Researcher: The target is a DUF2271 domain-containing protein from Bergeyella cardium: MRFLKQSFLFGFFALLFSTQAQAQSSKYKLMLQMTNYDGENAYLVVSLINPNGEYEKTLAVMGDNKKWYKGLKEWFKAQNQKPEQLSAITGASVGAGDRSTTVLNIDDSVFDKGYKLRIESAVEHAKYHTEDAVIPLTQADFSKKVSGKGYVRTVKLNKL

The starting design is this minibinder: MKIEIKKIKGNRAKVHVTLDSGVILKYRLRSVEGEIIQDPLLLSSEVPGVSEEELEEIEDKVFKEVEKEFKKAYKKYLENQ

Modelled complex:
Amino acid sequence: MRFLKQSFLFGFFALLFSTQAQAQSSKYKLMLQMTNYDGENAYLVVSLINPNGEYEKTLAVMGDNKKWYKGLKEWFKAQNQKPEQLSAITGASVGAGDRSTTVLNIDDSVFDKGYKLRIESAVEHAKYHTEDAVIPLTQADFSKKVSGKGYVRTVKLNKL
Amino acid sequence: MKIEIKKIKGNRAKVHVTLDSGVILKYRLRSVEGEIIQDPLLLSSEVPGVSEEELEEIEDKVFKEVEKEFKKAYKKYLENQ
Repeated sequence: MRFLKQSFLFGFFALLFSTQAQAQSSKYKLMLQMTNYDGENAYLVVSLINPNGEYEKTLAVMGDNKKWYKGLKEWFKAQNQKPEQLSAITGASVGAGDRSTTVLNIDDSVFDKGYKLRIESAVEHAKYHTEDAVIPLTQADFSKKVSGKGYVRTVKLNKL
Repeated sequence: MKIEIKKIKGNRAKVHVTLDSGVILKYRLRSVEGEIIQDPLLLSSEVPGVSEEELEEIEDKVFKEVEKEFKKAYKKYLENQ
């Protein structure tokens, strides 16, 4: 009896470790179309936001000069509290009228849980937009086109 | 419309799409970890006579054509090693 209980406890603990090691993510293509605004190239960041509206992590940064990161105010505040490695997810800044695509890695587990993607945008000597665009991470809506409120005209997410 | 792959070098491709209107869309694409991405380029946010939905359809075709060509080129490279 005592011997069987201890073996069962060890087996259960090993199973928990195994399941935690199997988190999976999928690749998504993010299409970005900028408005014809008048100004310098924009810096943008795509962030994962949890169901409580809190920053969770960075998915992509459009802009590689760290001098300008402080213009992405909410994201930069989060980076100061919990710095992340950005080198693999950082690309060029995007200009007025530009159209581009990039690839995001998004954990499968965040869908239909109240998570969203938030796109911040900033232009040197111009306005900052905390929520230029927001993409809900629901299976029903994640791939719908989203109109931006600031420098972004349109974004669209497609699973690869 | 007419899709022309103008150049493939390494993991990069230049593609021109000539629409029936005569408008030419000029794409610069990269293959990164098996996925096609599009480098930023000025298209003007409203290409005359082309809707956003049409651009998506055009780009889907372009990405598929370029993916085929990257796969073909890679197979040739392996055969010549």

Modeller: All structures and binding effects here are predicted by computation, and none is measured.

Researcher: What happens with methionine in place of the binder's Leu41 and glutamate in place of Ser45?

Modeller: The variant comes out far ahead in the prediction and becomes the incumbent. Met41, on the binder's fourth strand, keeps the backbone hydrogen bond to target Arg99. In the following loop, Glu45 gives up serine's bonds to target Asn36 and Arg153 and finds no lasting partner. The contacts leave the gain unexplained, and neither edit can be credited alone.

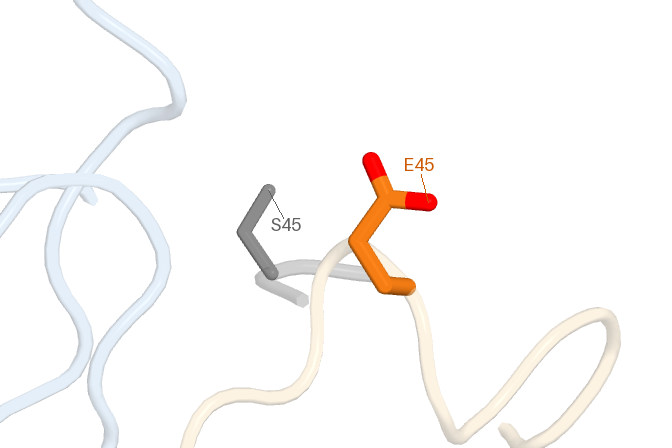
Glutamate replaces Ser45, with the old binder laid onto the new pose and no target residue near enough to draw; close-ups show old side chains gray, new ones orange and target residues blue. Each close-up shows one of several predicted models, with close polar atoms joined by dashes; some don't hold up in repeat predictions, and the text doesn't count them.

Researcher: And tyrosine in place of Leu42?

Modeller: Predicted affinity increases, so Tyr42 stays. Both side chains at this loop position rest against target Gly97. A flat ring may cover the exposed backbone of a glycine better, though no new contact confirms that.

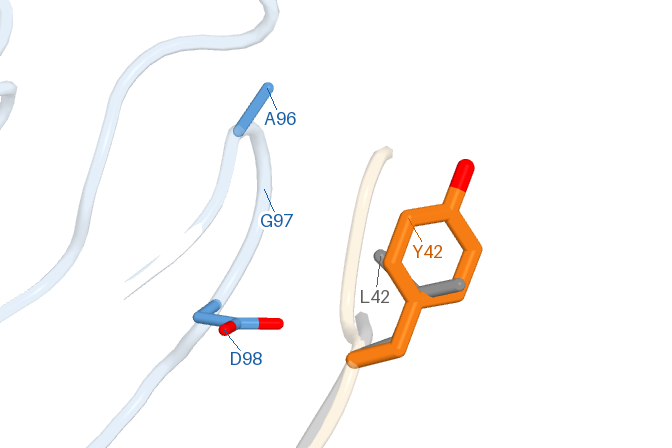
Tyrosine replaces Leu42 near target Ala96, Gly97 and Asp98.

Researcher: What about alanine in place of Ser44, lysine in place of Glu52 and leucine in place of Glu56?

Modeller: They are predicted to diminish binding sharply, and the variant has no reliable placement. In the incumbent, Ser44 only grazes the target, but on the binder's helix Glu52 forms a salt bridge with target Arg99, and Glu56 with target Lys145 and Lys156. Reversing one charge and removing another probably suits this positive surface poorly.

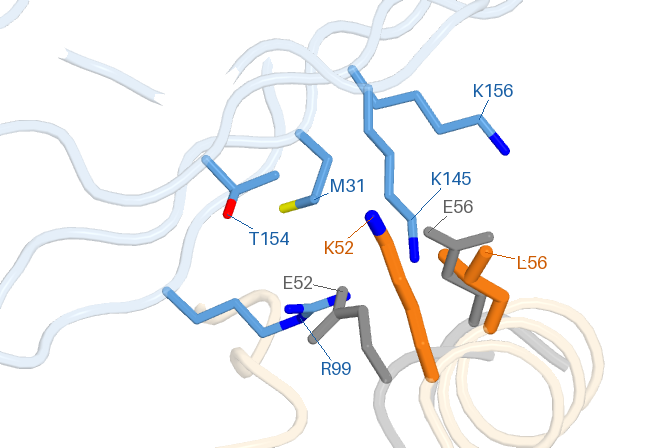
Lys52 and Leu56, laid onto the earlier pose, appear with target Arg99, Lys145 and Lys156.

Researcher: Arginine in place of Ile37?

Modeller: That falls far behind in the prediction. On the fourth strand, isoleucine brushed target Thr101 and Val103, whereas arginine reaches the backbone of target Ala88 and lies against Ile89. Meanwhile, binder Glu33 loses its backbone bond to target Lys27, and binder Glu35 trades packing for a salt bridge. The new reach may come at the neighbours' expense in this arrangement.

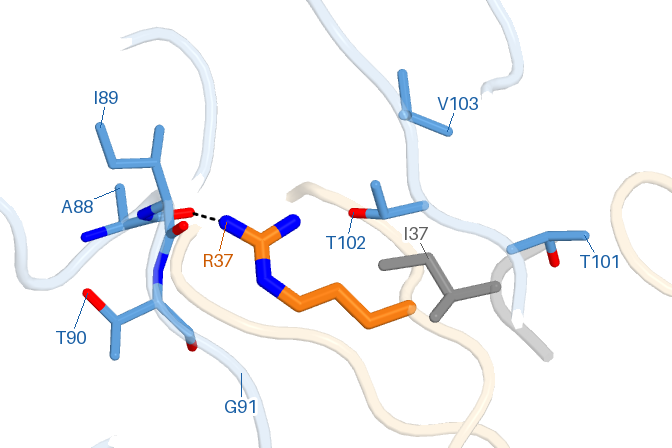
Arginine replaces Ile37 near target Ala88, Ile89 and Val103.

Researcher: How about threonine in place of Gln38, tyrosine in place of Met41 and phenylalanine in place of Leu43?

Modeller: Predicted affinity decreases greatly. Thr38 retains a backbone bond to target Thr101 but lacks glutamine's fuller bonding and packing there. Tyr41 gains packing against target Arg99 while Phe43 loses it. A looser hold on the target's strand is plausible, but the edits cannot be separated.

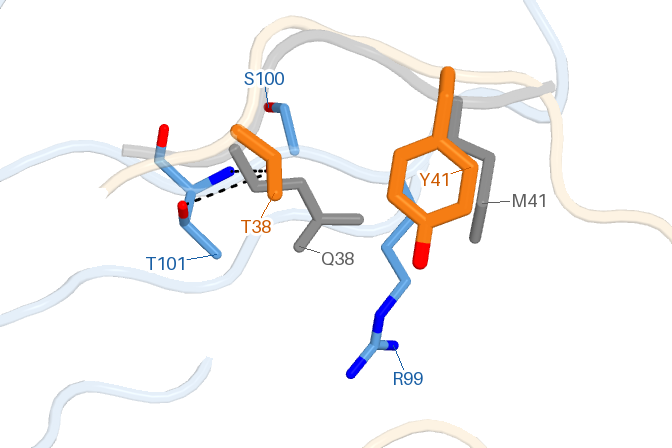
Thr38 and Tyr41 appear with target Arg99, Ser100 and Thr101.

Researcher: Aspartate in place of Glu52?

Modeller: This is predicted to boost binding, and it is carried forward. The shorter acid leaves target Arg99 and bridges to target Lys145 and Arg153. Binder Ser44 also gains bonds to target Asn36 and Gly97, and Glu45 meets target Thr35. Keeping the charge while shortening its reach seems to let helix and loop settle together.

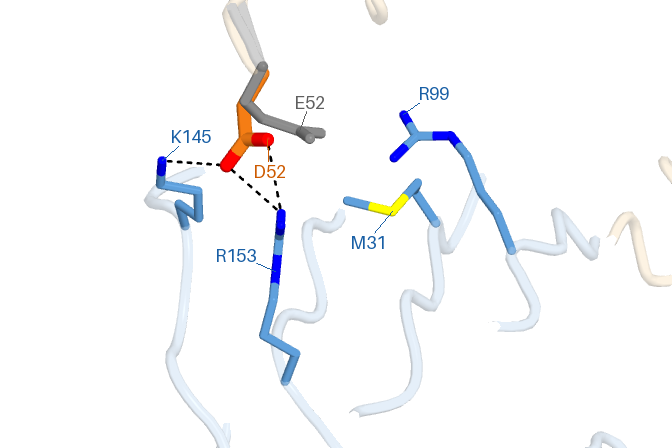
Aspartate replaces Glu52 among target Arg99, Lys145 and Arg153.

Researcher: Suppose we have serine in place of Glu45, glutamate in place of Asp52 and tryptophan in place of Phe63?

Modeller: The variant comes out well behind in the prediction. Glu45 had by now settled against target Thr35, Asn36 and Arg153, and serine holds none of them. Glu52 bridges only to target Arg153. On the helix, Trp63 skims target Lys29, where phenylalanine sat against both Lys29 and Thr101. Any of these losses could contribute.

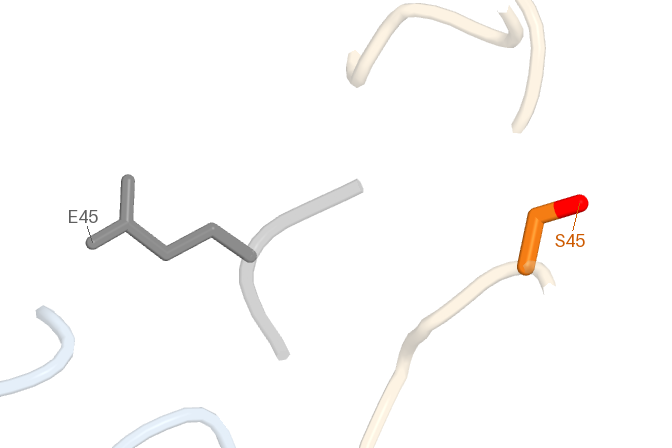
Serine replaces Glu45, with the old binder laid onto the new pose and no target residue near enough to draw.

Researcher: Serine in place of Met41, aspartate in place of Glu46, lysine in place of Glu59 and glutamate in place of Asp60?

Modeller: Predicted affinity decreases steeply, and the docking is too uncertain to read. Previously, Met41 bonded to the backbone of target Arg99, Glu46 hardly met the target, and the helix's Glu59 and Asp60 paired with target Arg99 and Lys29. Lys59 is a suspect, since it would bring like charges together.

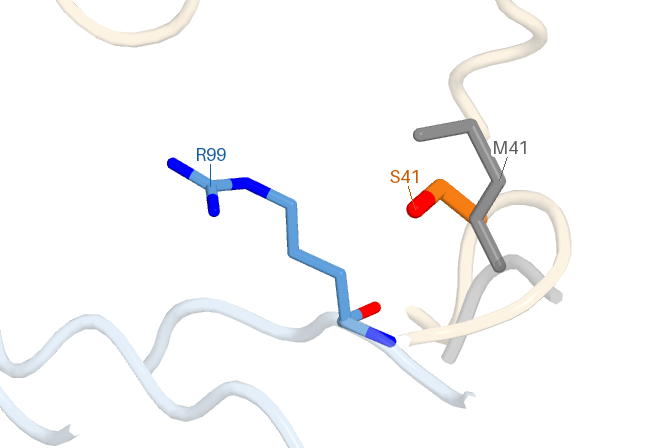
Ser41, laid onto the earlier pose, appears with target Arg99.

Researcher: What does arginine in place of Ile37 do on the present incumbent?

Modeller: Again it is predicted to diminish binding greatly. Isoleucine's packing against target Thr102 gives way to glancing contacts, and farther along, binder Ser44 loses its bonds to target Asn36 and Gly97. Arginine apparently finds no firm seat with the strand lying this way.

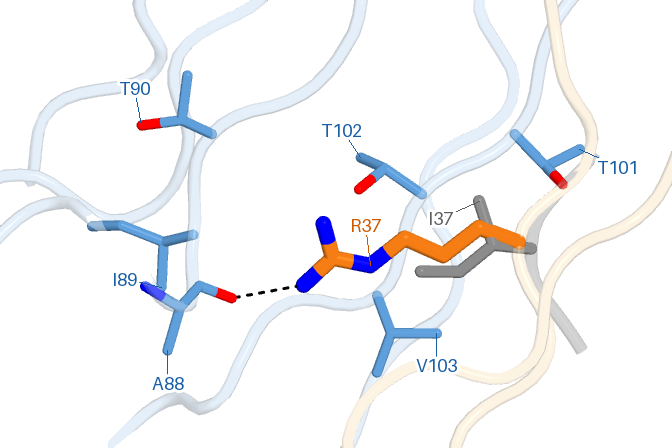
Arginine replaces Ile37 near target Ala88, Thr90 and Thr102.

Researcher: Aspartate in place of Glu35, glutamine in place of Glu45, asparagine in place of Leu55 and proline in place of Glu59?

Modeller: These land far behind in the prediction, without a trustworthy pose. In the incumbent, Glu35 rests on target Lys27, Val103 and Leu160, Glu45 holds the loop by target Asn36, and Leu55 and Glu59 both lie against target Arg99. Proline removes a salt-bridging charge and could kink the helix, though it is only one candidate.

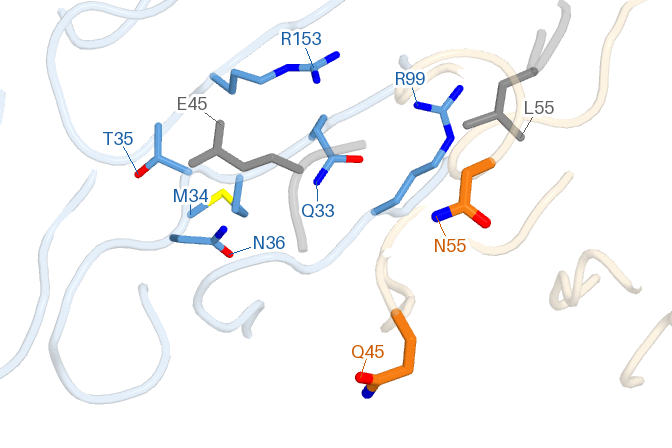
Gln45 and Asn55, laid onto the earlier pose, appear with target Asn36, Arg99 and Arg153.

Researcher: Glutamate in place of Leu43 and aspartate in place of Glu59?

Modeller: Predicted affinity decreases markedly. Glu43 loses leucine's backbone bond to target Gly97 and its packing against Arg99, and may be repelled by target Asp98. Asp59 keeps the salt bridge to target Arg99 but no longer lies along it. Negative charge alone seems insufficient without a close fit.

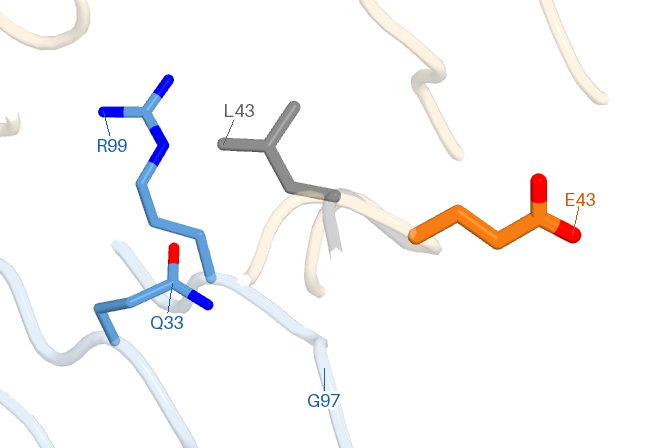
Glutamate replaces Leu43 near target Gln33, Gly97 and Arg99.

Researcher: Lysine in place of the binder's Glu33, tryptophan in place of Glu45 and aspartate in place of Glu53?

Modeller: The prediction puts this far behind. Lys33, in a loop, loses the backbone bond to target Lys27, perhaps through repulsion. Trp45 keeps none of glutamate's contacts, and both Asp53 and Asp52 lack the incumbent's bridges to target Lys145. Shortening an acid may simply take it out of reach.

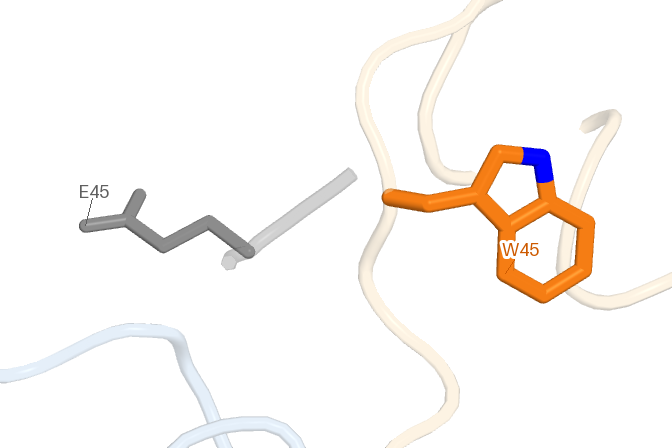
Tryptophan replaces Glu45, with the old binder laid onto the new pose and no target residue near enough to draw.

Researcher: And lysine in place of Glu33, aspartate in place of Ile36, leucine in place of Met41 and alanine in place of Glu45?

Modeller: Together they are predicted to diminish binding severely. The binder shifts, so that Leu41 bonds to the backbone of target Thr101 instead of Arg99. Lys33 and Asp36 have no stable partners, and Ala45 only brushes target Gly97 and Asp98. The strand may slip because its flanking contacts are gone.

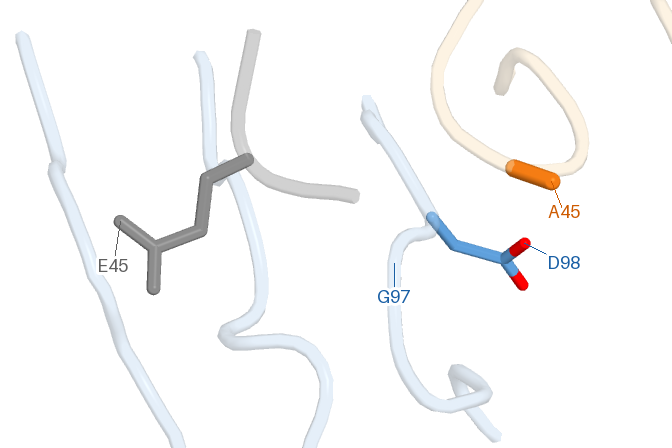
Alanine replaces Glu45 near target Gly97 and Asp98, with the old binder laid onto the new pose.

Researcher: Glutamate in place of Gln38, leucine in place of Asp39 and tyrosine in place of Pro40?

Modeller: This comes out ahead in the prediction and becomes the incumbent. Backbone pairing with target Thr101 passes from position 38 to Leu39, binder Ile37 pairs with target Val103, and Glu38 bonds to the backbone of target Ala92. Where proline touched target Ala92 and Asp98, Tyr40 lies against Val94, Asp98 and Ser100 and hydrogen-bonds to Gly95 and Asp98. Better strand pairing and a ring with a polar tip probably outweigh the contacts lost around target Lys27.

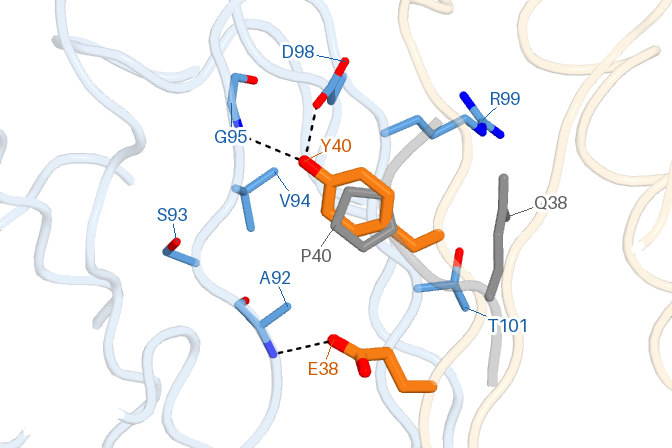
Glu38 and Tyr40 appear with target Ala92, Val94, Gly95 and Asp98.

Researcher: Glutamate in place of Val23, arginine in place of Ile37, histidine in place of Leu43 and aspartate in place of Glu56?

Modeller: Predicted affinity increases, and all four are kept. Arg37 preserves the new pairing with target Val103 and adds a bond to the backbone of Ala88. Asp56 keeps its bridge to target Lys156, trading a bond to Asn158 for a bridge to Arg99. His43 retains a backbone bond to target Asp98, and position 23 stays off the interface. The realigned strand may now accommodate arginine, or the other edits may offset its cost.

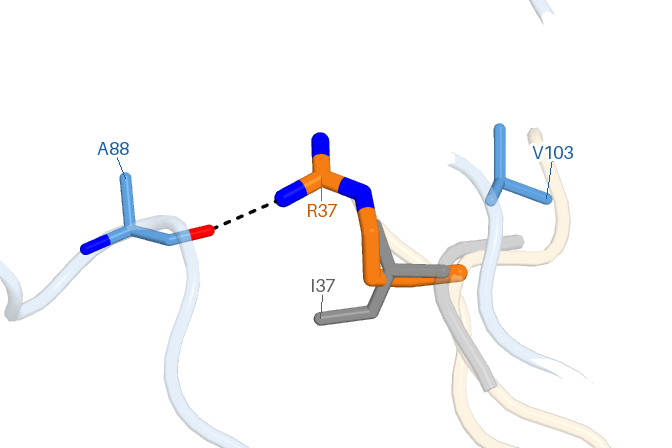
Arginine replaces Ile37 near target Ala88 and Val103.

Researcher: Isoleucine in place of Tyr40, proline in place of Ser44 and aspartate in place of Glu59?

Modeller: That comes out behind in the prediction. Ile40 touches only target Ser100. Pro44, lacking both a hydroxyl and an amide hydrogen, loses serine's bonds to target Gln33, Gly97 and Arg99. Asp59 still bridges to target Arg99 but misses Thr101. All three shed hydrogen bonds, which likely explains the decline.

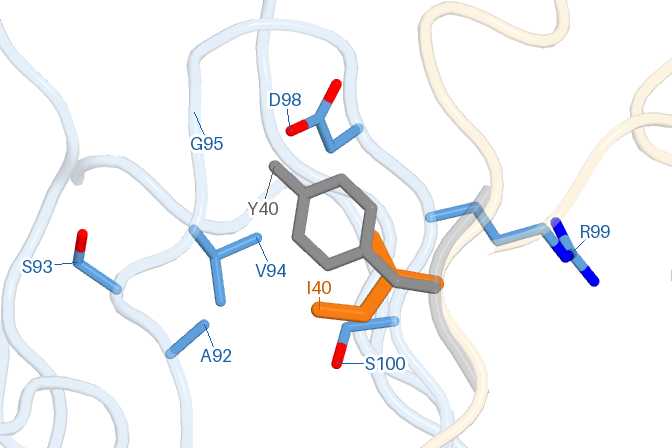
Isoleucine replaces Tyr40 near target Val94, Asp98 and Ser100.

Researcher: Tryptophan in place of Leu39, isoleucine in place of Ser44 and threonine in place of Glu46?

Modeller: A large decrease in predicted affinity follows. Trp39 adds packing against target Lys29 and Thr101, but neighbouring Tyr40 loses its hold on target Val94, Gly95 and Asp98. Ile44 keeps only the backbone pairing with target Gly97, and position 46 remains marginal. Added bulk seems a poor trade for those polar contacts.

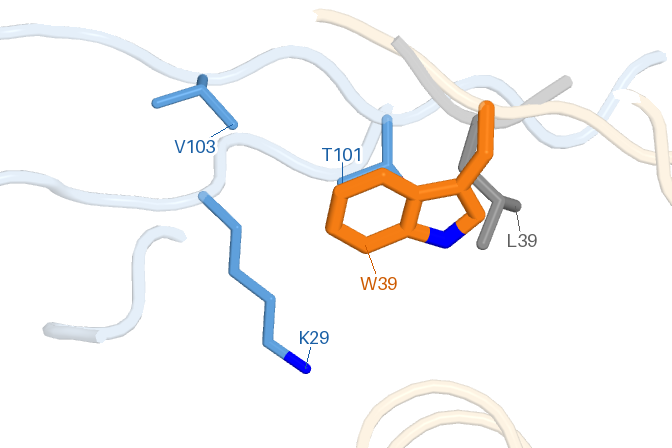
Tryptophan replaces Leu39 near target Lys29, Thr101 and Val103.

Researcher: Arginine in place of Glu38 and proline in place of Leu39?

Modeller: The pair is predicted to diminish binding substantially. Arg38 loses the bond to target Ala92, and Pro39 loses the backbone pairing with target Thr101, plausibly because proline cannot donate a hydrogen bond. The binder shifts, and Tyr40 pulls away from target Val94 and Gly95.

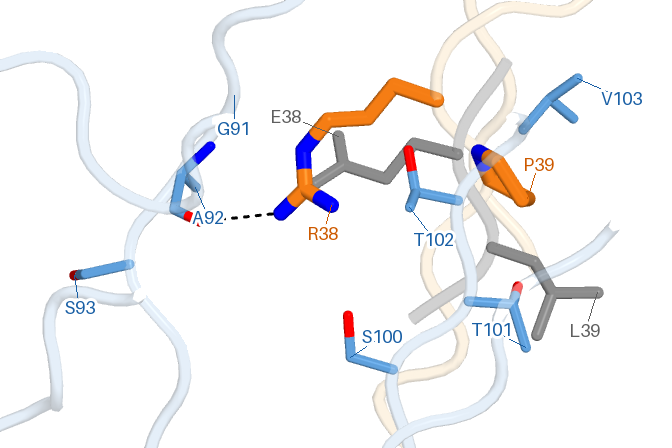
Arg38 and Pro39 appear with target Ala92, Thr101 and Thr102.

Researcher: Which design is best overall?

Modeller: The incumbent that added Glu23, Arg37, His43 and Asp56 is far ahead of the start in the prediction, with a confidently modelled interface. It also carries Glu38, Leu39, Tyr40, Met41, Tyr42, Glu45 and Asp52. Its sequence is: MKIEIKKIKGNRAKVHVTLDSGEILKYRLRSVEGEIRELYMYHSEEVPGVSDEELDEIEDKVFKEVEKEFKKAYKKYLENQ

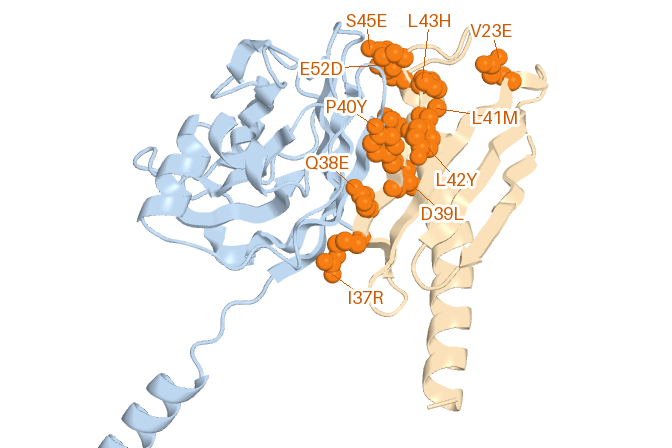
The final complex shows the target in pale blue, the binder in pale orange and side chains changed from the start as orange spheres.

Researcher: What does this target want from a binder?

Modeller: The predictions favor a strand whose positions 37, 39 and 41 pair by backbone with target Val103, Thr101 and Arg99. They favor tyrosine at 40 reaching the target's loop around Gly95, tyrosine at 42, and hydrogen-bonding serine and glutamate at 44 and 45 beside target Gly97.

On the helix, they favor acids facing the target's lysines and arginines, short at 52 and 56 and longer at 53 and 59, with Leu55 and Phe63 supplying packing. Only the edits at 42 and 52 gained in isolation, so the other preferences are less certain.

They disfavor lysines facing that positive surface, proline at 39, 44 or 59, and replacing Glu45. Arginine at 37 appears tolerable only in context, having come out ahead only with other edits and a realigned strand.